Interviewer: What is the target?

Designer: It is a universal stress protein from Pseudomonadota, possibly a single domain of the full protein.

Interviewer: Here is the target sequence: MAYGIQNILIATDLGPHSADVLKHAAGMAQRLGAQLHLVTVMYSSAQNSMVALDSYLPEEAIPRLREDAVRRIRERIDEEIADLGKDASLAGVTSVGILEGAPADIVLAEAQRLEADLIVLGSAGHTALGEILIGSVAHRVTVKSTVPVLLVPINH

And here is the starting binder, an 85-residue miniprotein: SSEDDKVLQLILKAGEAIFNVGRNHPELRDKLDELEERFRKAARARDKKGLREVFDEVKKALEEAGFSEVIIAMLEALVDYVVSQ

Where do they meet?

Designer: The binder's first and fourth helices face a site built from helices, strands and loops. On the target, it includes the loop at Asp13 and Leu14, the stretch from Thr40 to Tyr43, a patch around Leu53, Tyr56 and Leu57, and a helix bearing Asp68, Arg72 and Arg76. All the structures and outcomes here are model predictions, untested by experiment.

Interviewer: Each mutant is made from the best binder so far, the parent, and compared with it. What does Ser68Gly do?

Designer: Computed binding is essentially unchanged, so the parent stays. Binder Ser68, in the loop before the fourth helix, hydrogen-bonds to the backbone of target Asp13. Glycine gives up that bond and only grazes the target loop, which suggests the serine contributes little.

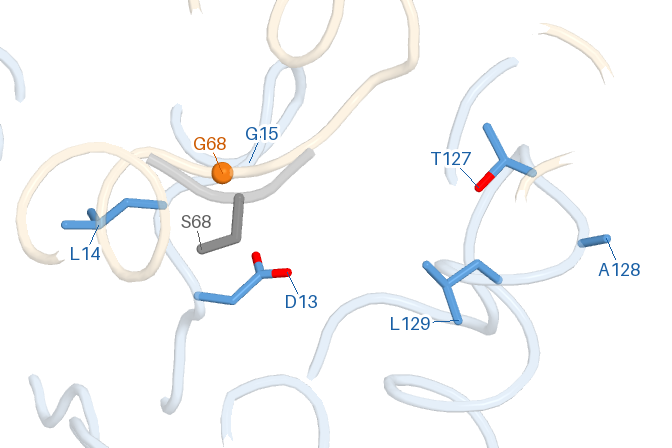
Ser68Gly beside target Asp13, Leu14 and Gly15, with the old side chain in gray, the new one in orange and target residues in blue. Each close-up shows one of several predicted models, with close polar atoms joined by dashes; the text counts only contacts that most of the models share.

Interviewer: What about Ala17Val, in the first helix?

Designer: The modelled interaction gets stronger, and this mutant becomes the parent. Alanine rests against target Ser49, while valine keeps that contact and also reaches Leu53. A larger nonpolar side chain probably covers this hydrophobic surface better.

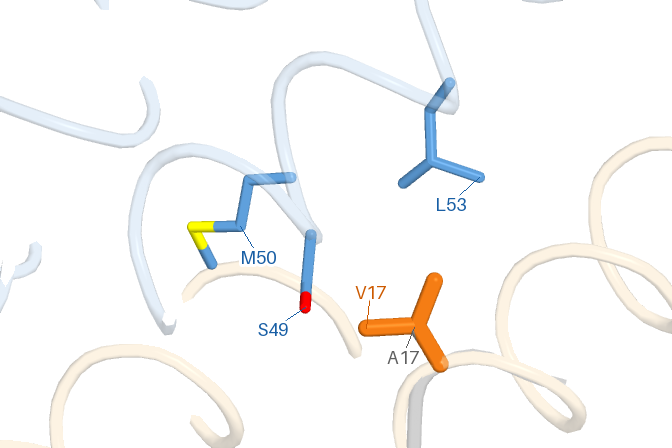
Ala17Val with target Ser49, Met50 and Leu53.

Interviewer: And Lys59Arg + Glu76Asn?

Designer: That gives a large predicted loss, and neither is kept. Binder Glu76, in the fourth helix, forms salt bridges with target Arg72 and Arg76. Neutral asparagine still touches Arg72 but cannot pair charges. In the binder's third helix, Lys59 sits near the like-charged target Arg76, whereas its replacement makes no lasting contact. The missing salt bridges are the likelier cause, though the mutations are not separated.

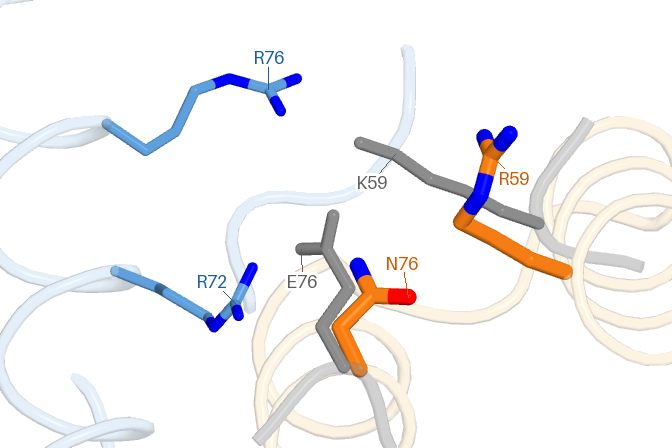
Glu76Asn and Lys59Arg with target Arg72 and Arg76.

Interviewer: How does Gln9Arg + Ala65Arg fare?

Designer: There is no clear predicted change, so the parent stands. In the first helix, Arg9 lies against target Tyr56, which glutamine only brushes. In the third, Arg65 is as marginal to target His126 as alanine is. The added contact brings no evident benefit in this pair.

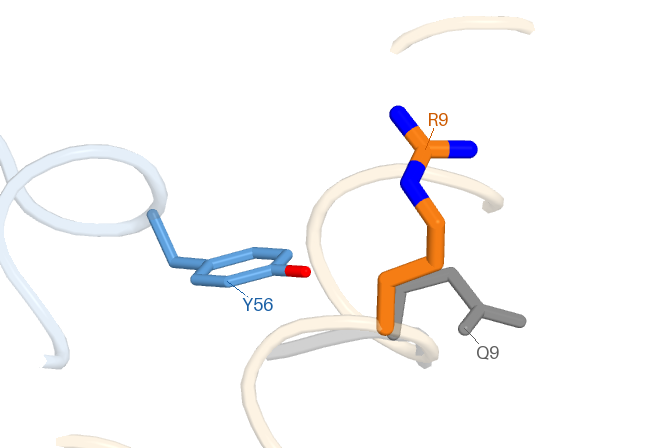
Gln9Arg with target Tyr56.

Interviewer: What happens with Asn24Gly + Met74Gln?

Designer: Computed binding goes up, and both carry forward. Binder Met74, in the fourth helix, touches target Met42, Ala46, Gln47, Met50 and Ala69. Glutamine keeps Met42, lets the others go and hydrogen-bonds to the backbone of Tyr43. Meanwhile, glycine at binder loop position 24 gives up a hydrogen bond to target Glu131. Satisfying a backbone polar group may be worth more than the lost packing, but the glycine could also contribute.

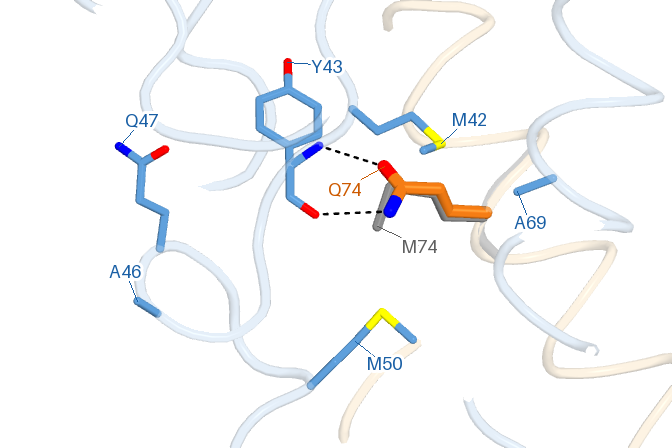
Met74Gln with target Met42, Tyr43, Ala46, Gln47, Met50 and Ala69.

Interviewer: What does Ser68Gly + Val70Thr give?

Designer: It gives a predicted gain and becomes the parent. Binder Val70, near the start of the fourth helix, nestles against target Asp13, Leu14 and Met42. Threonine is similar in shape but carries a hydroxyl, and it hydrogen-bonds to target Thr40 and the Asp13 backbone. The main chain at binder positions 69 and 70 also bonds to that backbone, although binder Glu69 loses its salt bridge to target Arg76. Gly68 again drops the serine's hydrogen bond. Since that mutation alone is neutral in an earlier parent, threonine is the likelier source of the gain.

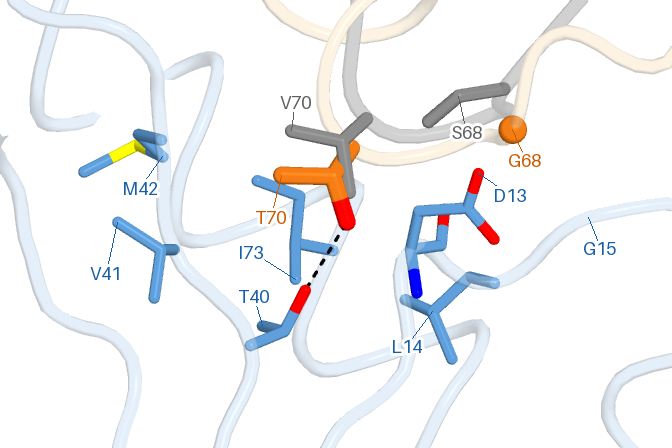
Val70Thr and Ser68Gly with target Asp13, Leu14, Gly15, Thr40 and Met42.

Interviewer: What about Val17Ala + Thr70Val?

Designer: The modelled interaction gets weaker, so the parent is retained. Binder Ala17 still touches target Met50 but falls short of Leu53. Val70 makes broader nonpolar contact, including target Leu14 and Ile73, yet lacks the hydroxyl's bonds to Thr40 and the Asp13 backbone. Both reversals plausibly cost something, in unknown shares.

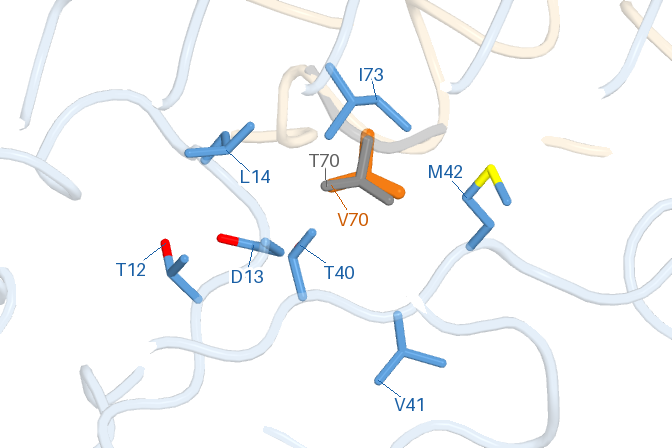
Thr70Val with target Asp13, Leu14, Thr40, Met42 and Ile73.

Interviewer: And Glu69Gln + Ala77Ser, both in the fourth helix?

Designer: Computed binding holds level, and neither is adopted. Binder Gln69 keeps the main-chain bonds to target Asp13 and Leu14, which do not require a charged side chain. Ser77 sits against target Asp68 and Ala69, as alanine does, and adds hydrogen bonds to Asp68, Arg72 and the Ala69 backbone. Those may merely replace bonds to water.

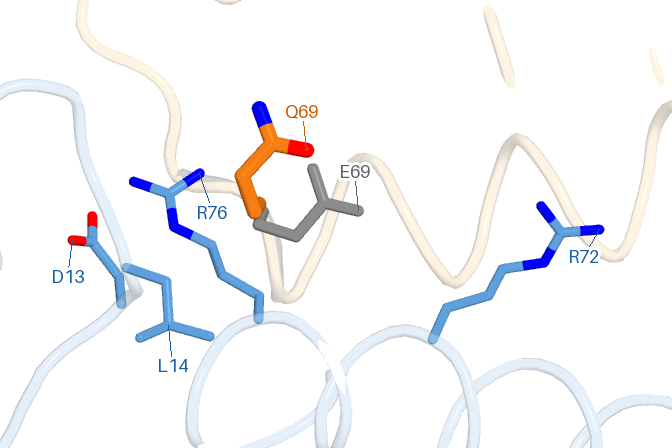
Glu69Gln with target Asp13, Leu14, Arg72 and Arg76.

Interviewer: How does Thr70Val + Tyr81Trp compare?

Designer: Computed binding goes down sharply, and the mutant is dropped. Binder Val70 loses the threonine's hydrogen bonds, this time including the main-chain link to target Asp13. At the far end of that helix, Trp81 keeps the tyrosine's contacts with target Leu57, Ala61 and Leu65 and adds Pro58. The recurring valine points to the lost bonds, but the bulkier ring may share the blame.

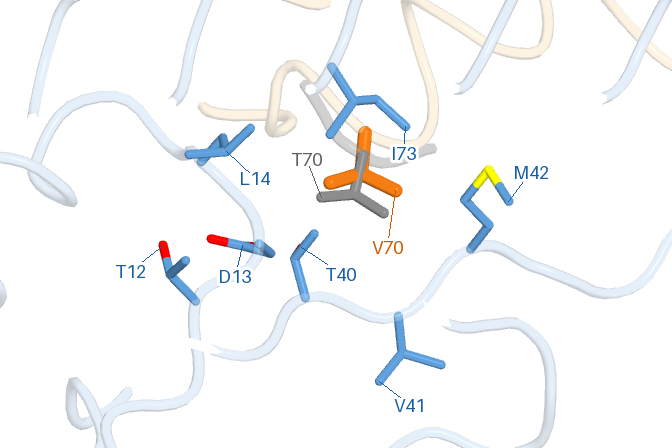
Thr70Val with target Asp13, Leu14, Thr40 and Met42.

Interviewer: What comes of Val17Trp + Ile71Arg?

Designer: The modelled interaction is about the same, leaving the parent in place. Binder Trp17 meets target Met50 and Leu53 just as valine does, and Arg71, in the fourth helix, leans on target Tyr43 like isoleucine. Both positions seem to have room for larger side chains, without finding new partners.

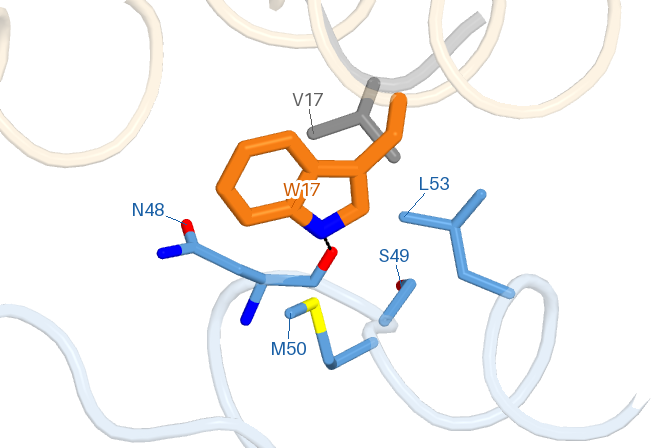
Val17Trp with target Asn48, Ser49, Met50 and Leu53.

Interviewer: What about Gln9Leu + Ala73Leu?

Designer: The modelled interaction gets stronger, making this the new parent. Binder Leu9 lies against target Tyr56, as glutamine does in the parent, but offers the ring a nonpolar surface. In the fourth helix, Leu73 keeps alanine's contacts with target Arg72 and Ile73 and extends to Arg76. Arginine has a hydrocarbon stem that can suit leucine. Elsewhere, binder Asn20 gains a hydrogen bond to target Tyr43, and binder Glu69 regains its salt bridge to target Arg76. Neither leucine can be credited alone.

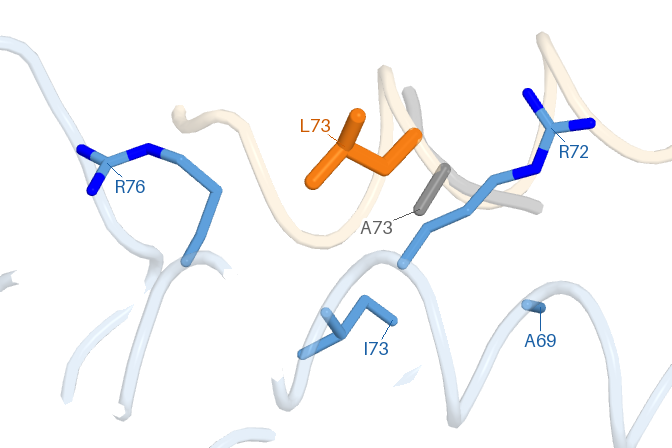
Ala73Leu with target Ala69, Arg72, Ile73 and Arg76.

Interviewer: And Glu69Gln + Ala77Tyr?

Designer: The predicted loss is large, so both are discarded. Binder Gln69 trades the salt bridge with target Arg76 for a hydrogen bond. Tyr77 keeps alanine's neighbors and hydrogen-bonds to target Arg72, but binder Glu76 and Asp80 both lose their salt bridges to that arginine. Since Gln69 is tolerated earlier alongside serine, I suspect the large ring disrupts the charge pairing, though losing Glu69's own bridge may matter too.

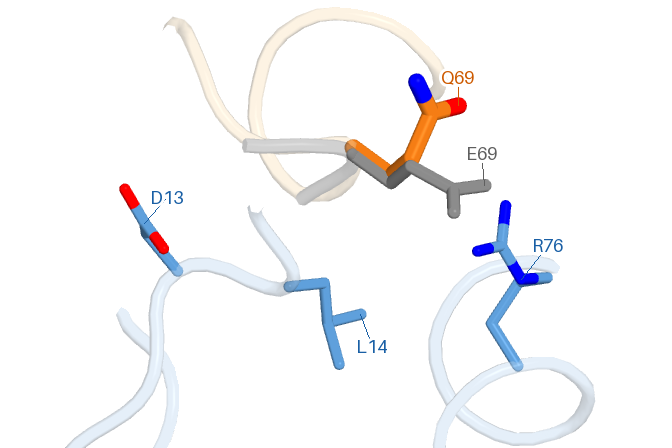
Glu69Gln with target Asp13, Leu14 and Arg76.

Interviewer: What does Ile11Thr + Ala77Ser do?

Designer: Computed binding hardly moves, and the parent stays. Binder position 11, in the first helix, has no persistent target contact with either residue. Ser77 hydrogen-bonds to target Asp68 while staying against Ala69 and Arg72. Again, a small polar residue seems to fit here without an advantage over alanine.

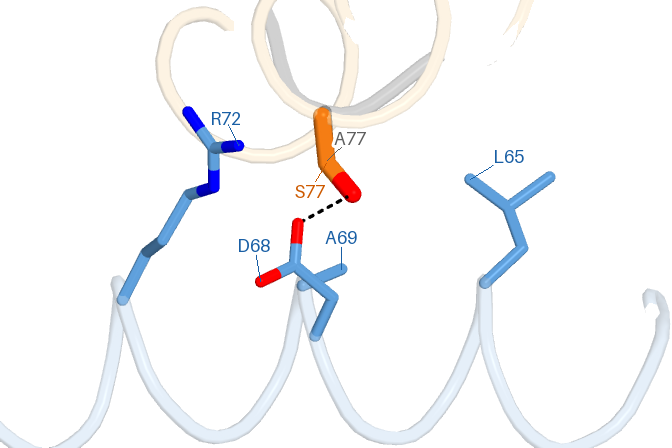
Ala77Ser with target Leu65, Asp68, Ala69 and Arg72.

Interviewer: What about Thr70Arg?

Designer: The modelled interaction gets much weaker, and threonine stays. Arginine retains the main-chain bond to target Asp13, reaches Leu14 and Ile73, and bonds to the Val41 backbone. However, it loses the hydroxyl's bonds to Thr40 and the Asp13 backbone. As a lone mutation, it isolates this position, and suggests that a long, charged side chain is a poor substitute for a compact hydrogen-bonding one.

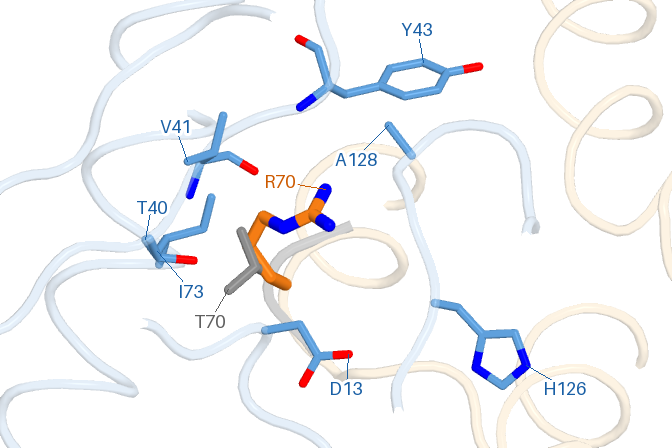
Thr70Arg with target Asp13, Thr40, Val41, Tyr43 and Ile73.

Interviewer: And His25Val?

Designer: There is no appreciable predicted change, so it is not kept. Histidine in this binder loop has no stable target partner, while valine touches target Gly130. That contact is probably too peripheral to matter.

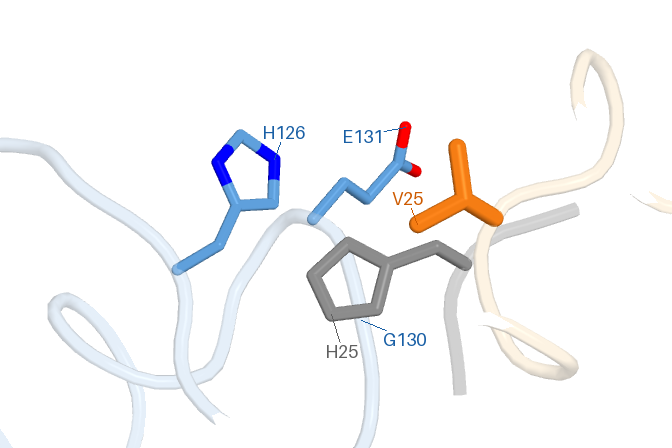
His25Val with target His126, Gly130 and Glu131.

Interviewer: Which design comes out best overall?

Designer: It carries Gln9Leu + Ala17Val + Asn24Gly + Ser68Gly + Val70Thr + Ala73Leu + Met74Gln. Its computed binding is far above that of the starting design, and its interface is predicted with confidence.

Its sequence is: SSEDDKVLLLILKAGEVIFNVGRGHPELRDKLDELEERFRKAARARDKKGLREVFDEVKKALEEAGFGETIILQLEALVDYVVSQ

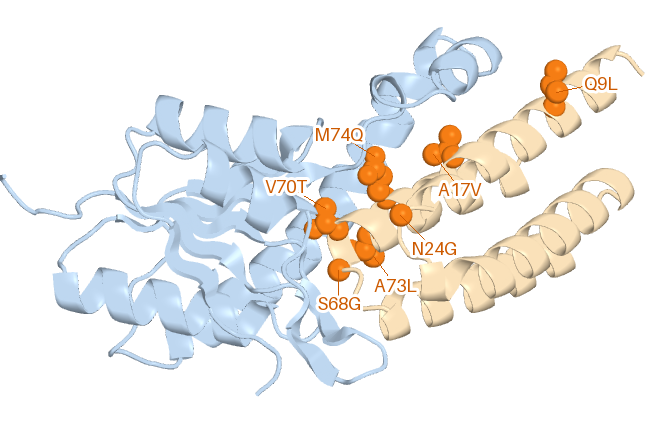
The final complex, with the target in pale blue, the binder in pale orange and side chains that differ from the start as orange spheres.

Interviewer: So what does this target want from a binder?

Designer: The predictions favor a fourth helix anchored by hydrogen bonds. The clearest case is binder Thr70, which engages target Thr40 and the Asp13 backbone, helped by the main chain of binder Glu69. Binder Gln74 adds a bond to the target's Tyr43 backbone, though its benefit is seen only together with Gly24.

They also favor acidic residues facing the target's arginines, with binder Glu76 and Asp80 pairing with Arg72. Nearby, binder position 73 suits leucine, and position 77 suits something small, such as alanine or serine. The target's patch from Met50 to Leu57 is best covered by nonpolar or aromatic side chains, here binder Leu9, Leu10, Val17, Leu78 and Tyr81.

The predictions argue against valine or arginine at binder position 70 and, from paired mutations only, against a bulky ring at 77 or removing the charge at 76. Extra contacts at the rim bring little predicted benefit, and new contacts do not appear to make up for losing the central hydrogen bonds and salt bridges.